The starting design is a 63-residue minibinder against thiamine phosphate synthase from Sphingobacterium. Its second helix lies across a surface made largely of target loops, with the first helix adding contacts alongside.

Target: MIVIISEQVVENEIETMRQLLQHDILLHIRRPFISPSEFESFTKELGTEYLDRLVVHQQHALAVKVGISRLHFNSSDRKNGLHLKYQETSTCSTSTHSIAEFNSLGAYWSYAFLSPIYPSISKQGYGLGNAVLKDLPQRTNHSCKLIALGGIHKDIIQEALDAGADDVAMLGSIWQAKDPVSYLESCLSKVEL

Starting design: QEQEERERKRREFEKEMKEFEEFMKEMEEEAAKKSGEDQEKMREQIFRLGSGMIDEIYEKFFD

All structures and binding outcomes here are predictions from computer models, not measurements. Every edit is made to the reference, the best binder so far.

Design 1. What does E56Y/E59I/K60R do to predicted binding? Binder Glu56 hydrogen-bonds to target Ser120 and Ser122, Glu59 bonds to His97 and Ser115, and Lys60 has no steady partner.

Prediction: It improves it, and this becomes the reference. Tyr56 lies against target Pro116, Pro119 and Tyr126 and bonds to the backbone of Tyr118 and Ser120. Ile59 meets Ser115, Pro116 and Leu149, while Arg60 grazes Tyr126. These partly nonpolar loops may suit a ring and a branched hydrocarbon better than acids, though no edit can be credited alone.

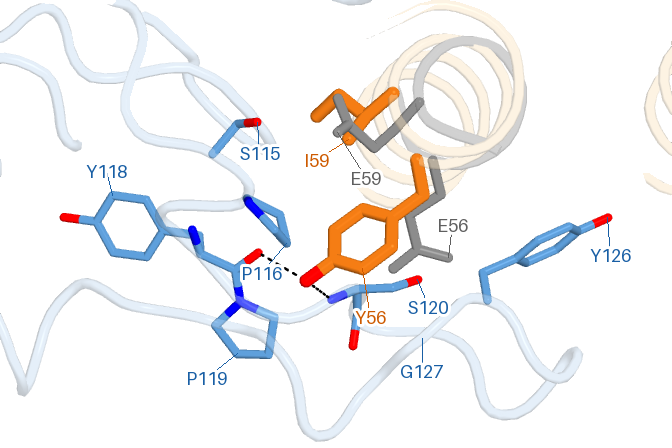
E56Y and E59I near target Pro116, Ser120 and Tyr126, with old side chains gray, new ones orange and target residues blue. Dashes in these pictures mark polar contacts in a single prediction; the text counts only contacts that most of the models share.

Design 2. Does F47L/S51D/Y58P show higher predicted affinity than the reference? Binder Phe47 rests on target Ser173, Gln176, Ala177 and Tyr183, and Ser51 on Gly172 and Ser173. Tyr58 touches Glu7, Arg30 and Leu171 and bonds to Glu7's backbone.

Prediction: No, far lower, with no reliable placement. A lost ring at 47, a crowded charge at 51 or a helix-breaking proline could each contribute.

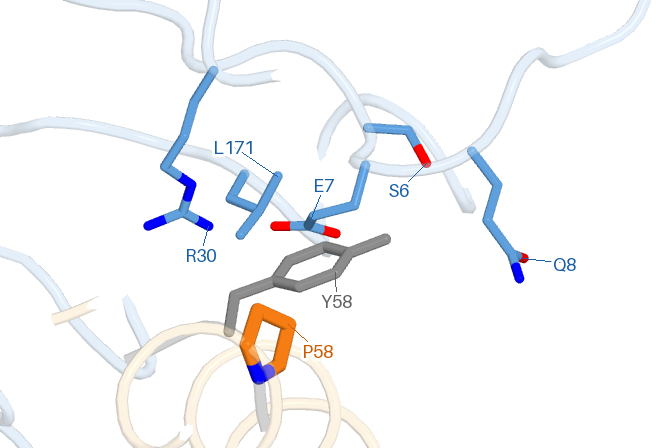
Y58P beside target Glu7, Arg30 and Leu171.

Design 3. Is modelled binding impaired by R48K? Binder Arg48 leans on target His153 and forms a salt bridge with Asp155.

Prediction: No, it is preserved, and the reference stays. Lysine keeps both interactions, so either long, positive side chain seems to serve.

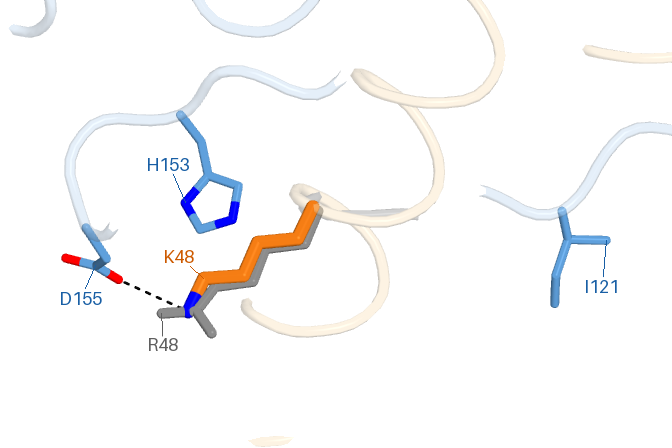
R48K with target His153 and Asp155.

Design 4. Is predicted binding preserved with R60W? Binder Arg60 only brushes target Tyr126.

Prediction: Yes, essentially, and Arg60 remains. Tryptophan reaches target Gln124, a contact that apparently adds little.

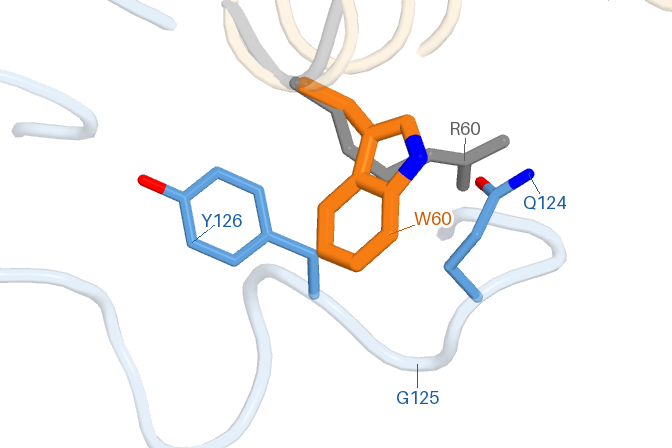
R60W near target Gln124 and Tyr126.

Design 5. What does I54E do to computed binding? Binder Ile54 sits against target Gly172 and Gln176.

Prediction: It impairs it. Glu54 hydrogen-bonds to target Ser6 and Gln176 and touches Leu171 and Gly172, while binder Tyr58 leaves Glu7. The new bonds probably do not repay the cost of pulling a carboxylate out of water.

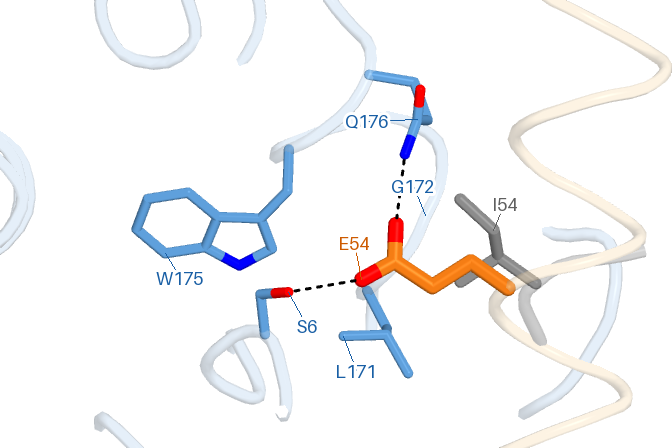
I54E among target Ser6, Leu171, Gly172 and Gln176.

Design 6. Does R48N/M53I/D63S raise expected affinity? Binder Arg48 pairs with target Asp155, and Met53 touches Ser122 and Tyr126. Asp63 forms a salt bridge with Arg30 and hydrogen bonds with Ser75, Ser95 and Ser115.

Prediction: No, it lowers it. Asn48 bonds to target His153, but both salt bridges disappear, and Ile53 and Ser63 make only glancing contact. The lost charge pairs are a plausible cause, though the edits are not separated.

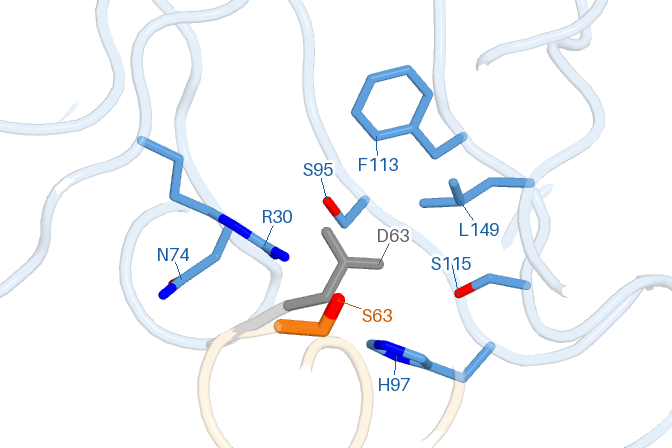
D63S near target Arg30, Ser95 and Ser115.

Design 7. Is predicted binding impaired by F20W/S51D/I57D? Binder Phe20 skims target Gln176, Ser51 nestles against Gly172 and Ser173, and Ile57 has no lasting target contact.

Prediction: Yes, severely, and the binder finds no convincing position. S51D also appears in design 2, which casts suspicion on it, but changes at 20 and 57 might disturb the binder's own fold.

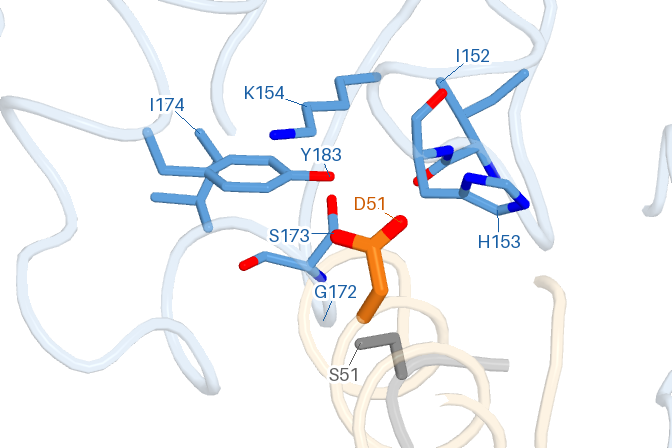
S51D near target Gly172 and Ser173, with the variant laid onto the reference's pose.

Design 8. Is modelled binding preserved with F13Y? Binder Phe13 lies against target Glu7.

Prediction: Yes, it is about the same, and the edit is not kept. Tyrosine retains that contact, suggesting that the hydroxyl adds little. Binder Tyr58 shifts from target Glu7 toward Ile4 and Leu149 without evident cost.

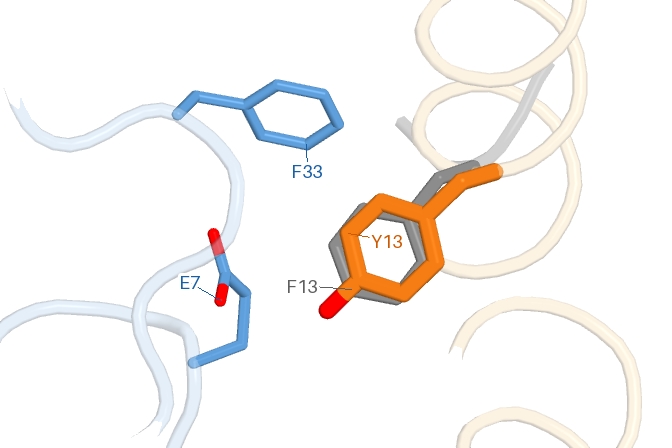
F13Y beside target Glu7 and Phe33.

Design 9. What does I54L do to predicted binding? Binder Ile54 contacts target Gly172 and Gln176.

Prediction: It has no clear effect, so Ile54 stays. Leucine touches the same residues. Taken with the glutamate result, this suggests that nonpolar character matters more here than branching.

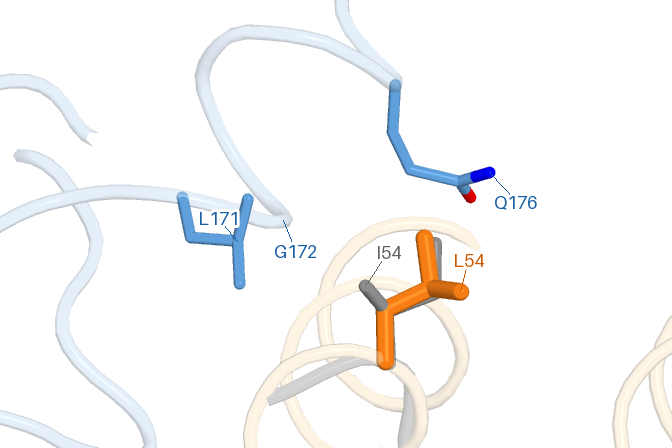
I54L with target Leu171, Gly172 and Gln176.

Design 10. Does E44R enhance computed affinity? Binder Glu44 lies close to target Asp155, another negative charge.

Prediction: No, it is comparable, and the reference holds. Arg44 removes the like-charge pairing but finds no steady partner, and binder Asp63 loses its salt bridge to target Arg30. The repulsion may be mild, or its relief offset by that loss.

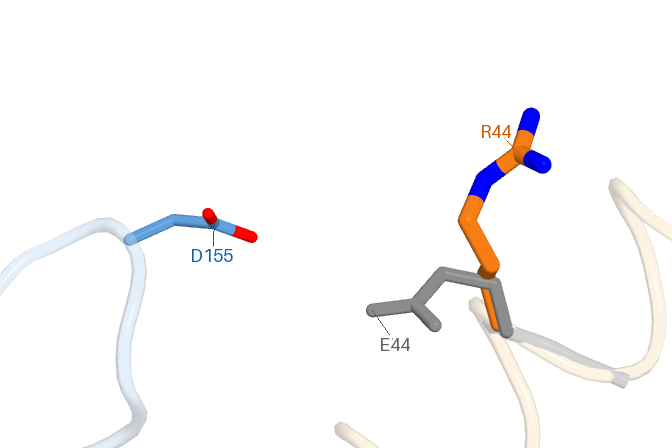
E44R near target Asp155.

Design 11. Is expected binding impaired by E16D? Binder Glu16 makes faint contact with target Tyr126.

Prediction: No, it is preserved, and Glu16 is retained. The shorter acid loses that touch, which probably contributes little.

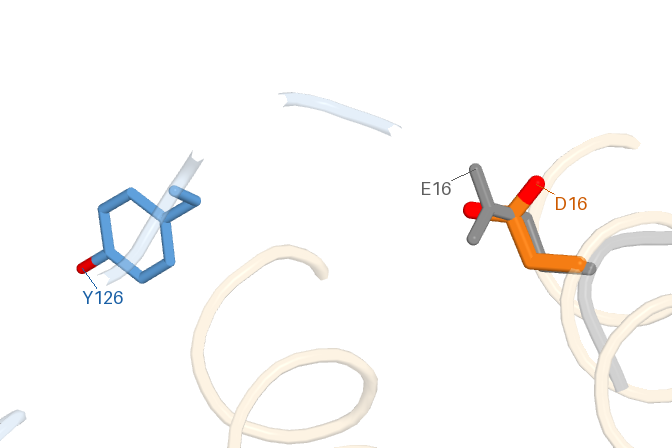
E16D near target Tyr126.

Design 12. Is predicted binding preserved with F47L/D55T/D63Y? Binder Phe47 covers the patch around target Tyr183, Asp55 bonds to the backbone of Gly151 and Gly172, and Asp63 pairs with Arg30.

Prediction: No, it falls sharply, leaving no dependable pose. Glycine-rich loops often cradle an anion with backbone NH groups, so threonine may replace Asp55 poorly. The other two edits could matter as much.

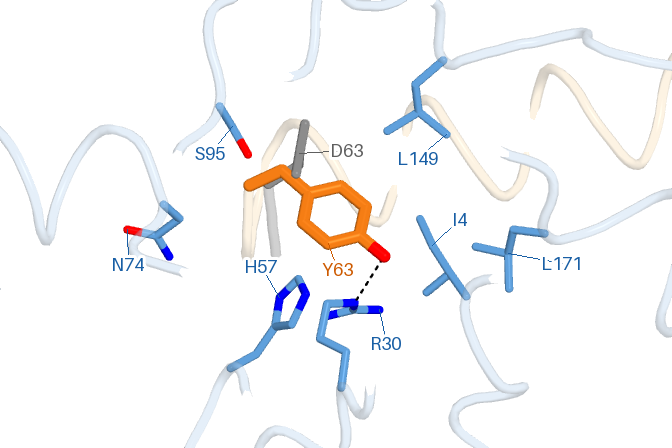
D63Y among target Arg30, Asn74, Ser95 and Leu149.

Design 13. What does R10A/Y58K/F62Q do to modelled binding? Binder Arg10 touches target Phe33, Tyr58 meets Glu7, Arg30 and Leu171, and Phe62 rests on Pro32 and Phe33.

Prediction: It impairs it greatly, and the placement is uncertain. Possible causes include stripping the cover from target Phe33 and bringing a positive lysine near Arg30.

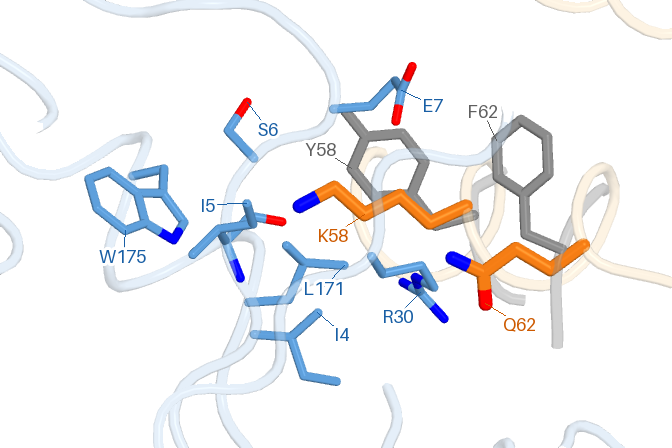
F62Q and Y58K near target Glu7, Arg30 and Leu171, with the variant laid onto the reference's pose.

Design 14. Does F13K/F47H/M53K show enhanced predicted affinity? Binder Phe13 contacts target Glu7, Phe47 the Ala177 and Tyr183 patch, and Met53 Ser122 and Tyr126.

Prediction: No, it is much diminished, with no trustworthy arrangement. Each edit makes a nonpolar side chain polar or charged, which probably weakens packing, but their shares are unknown.

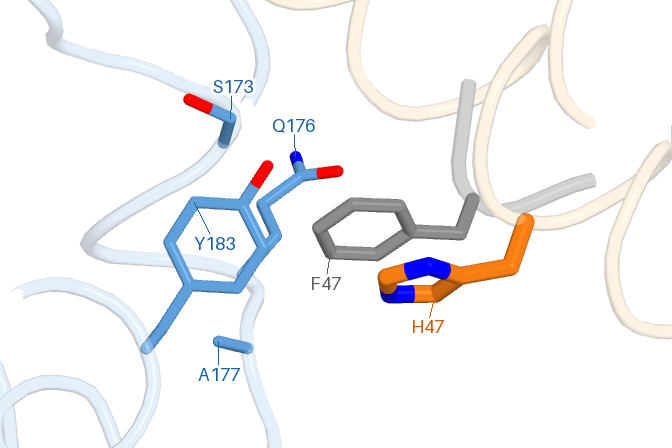
F47H against target Ser173, Gln176, Ala177 and Tyr183.

Design 15. Is computed binding impaired by Y58G? Binder Tyr58 lies among target Glu7, Arg30 and Leu171, bonding to Glu7's backbone.

Prediction: Not at all; it is greatly enhanced, and this becomes the reference. Gly58 scarcely reaches the target. However, binder Ser51 gains a bond to Ser173's backbone, Ile54 reaches Leu171 and Phe13 reaches Gln8, while Asp63 loses its bond to Ser115. Removing the ring may let the helix settle more closely. Losing tyrosine is therefore unlikely to explain designs 2 and 13 by itself.

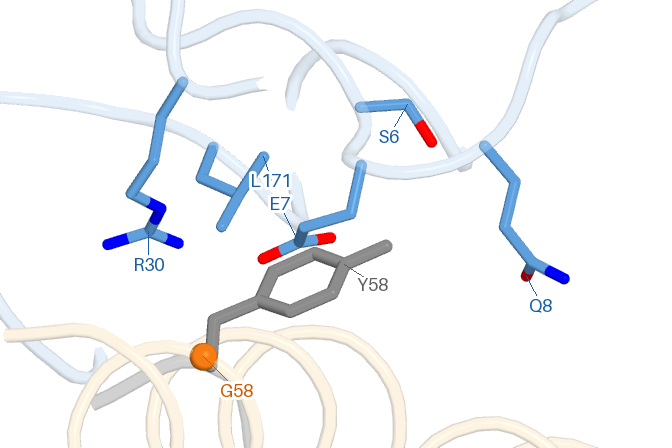
Y58G beside target Glu7, Arg30 and Leu171.

Design 16. Is predicted binding preserved with R6M/I59N/R60L? Binder Arg6 touches target Phe33, Ile59 sits against Ser115, Pro116 and Leu149, and Arg60 meets Tyr126.

Prediction: No, it is greatly reduced. Met6 still touches target Phe33, while Leu60 has no steady contact. Asn59 bonds to His97 and Ser115, as the original glutamate does, and binder Tyr56 loses Pro116 and its bonds to the target backbone. This hints that nonpolar packing at 59 supports Tyr56, though I59N is not tested alone.

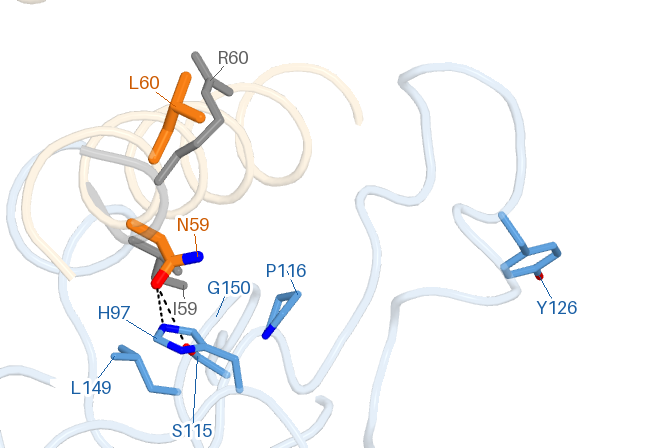
I59N and R60L near target His97, Ser115, Pro116 and Tyr126.

The best overall is design 15, carrying E56Y/Y58G/E59I/K60R. It is predicted to bind far better than the start, with a confidently modelled interface.

Final design: QEQEERERKRREFEKEMKEFEEFMKEMEEEAAKKSGEDQEKMREQIFRLGSGMIDYIGIRFFD

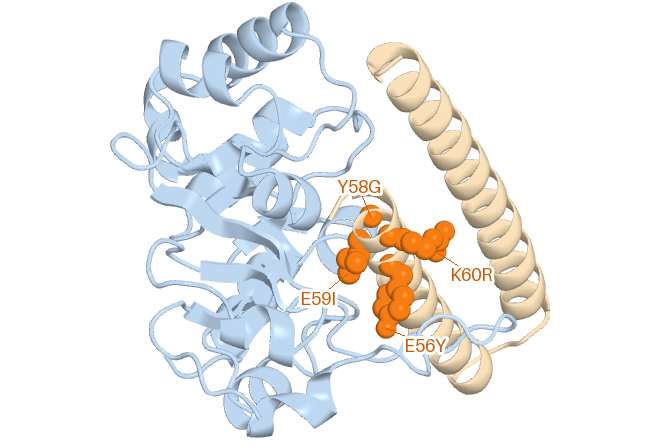
The final complex, with the target pale blue, the binder pale orange and side chains that differ from the start as orange spheres.

For this target, the predictions favor a closely seated second helix. The clearest single-edit lessons are glycine rather than tyrosine at binder position 58, and isoleucine or leucine rather than glutamate at 54. They also favor Tyr56 and Ile59 together against the target loop around Pro116.

On evidence from contacts and combined edits, they favor keeping binder Phe47 against target Tyr183, Phe62 against Pro32 and Phe33, a small Ser51, Asp55 at the glycine backbones and Asp63 by Arg30. Arginine or lysine suits position 48, opposite Asp155. The single edits at 13, 16, 44 and 60 make little difference. The models argue against putting charge into snug sites or trading nonpolar packing for side-chain hydrogen bonds, and proline within the helix is best avoided.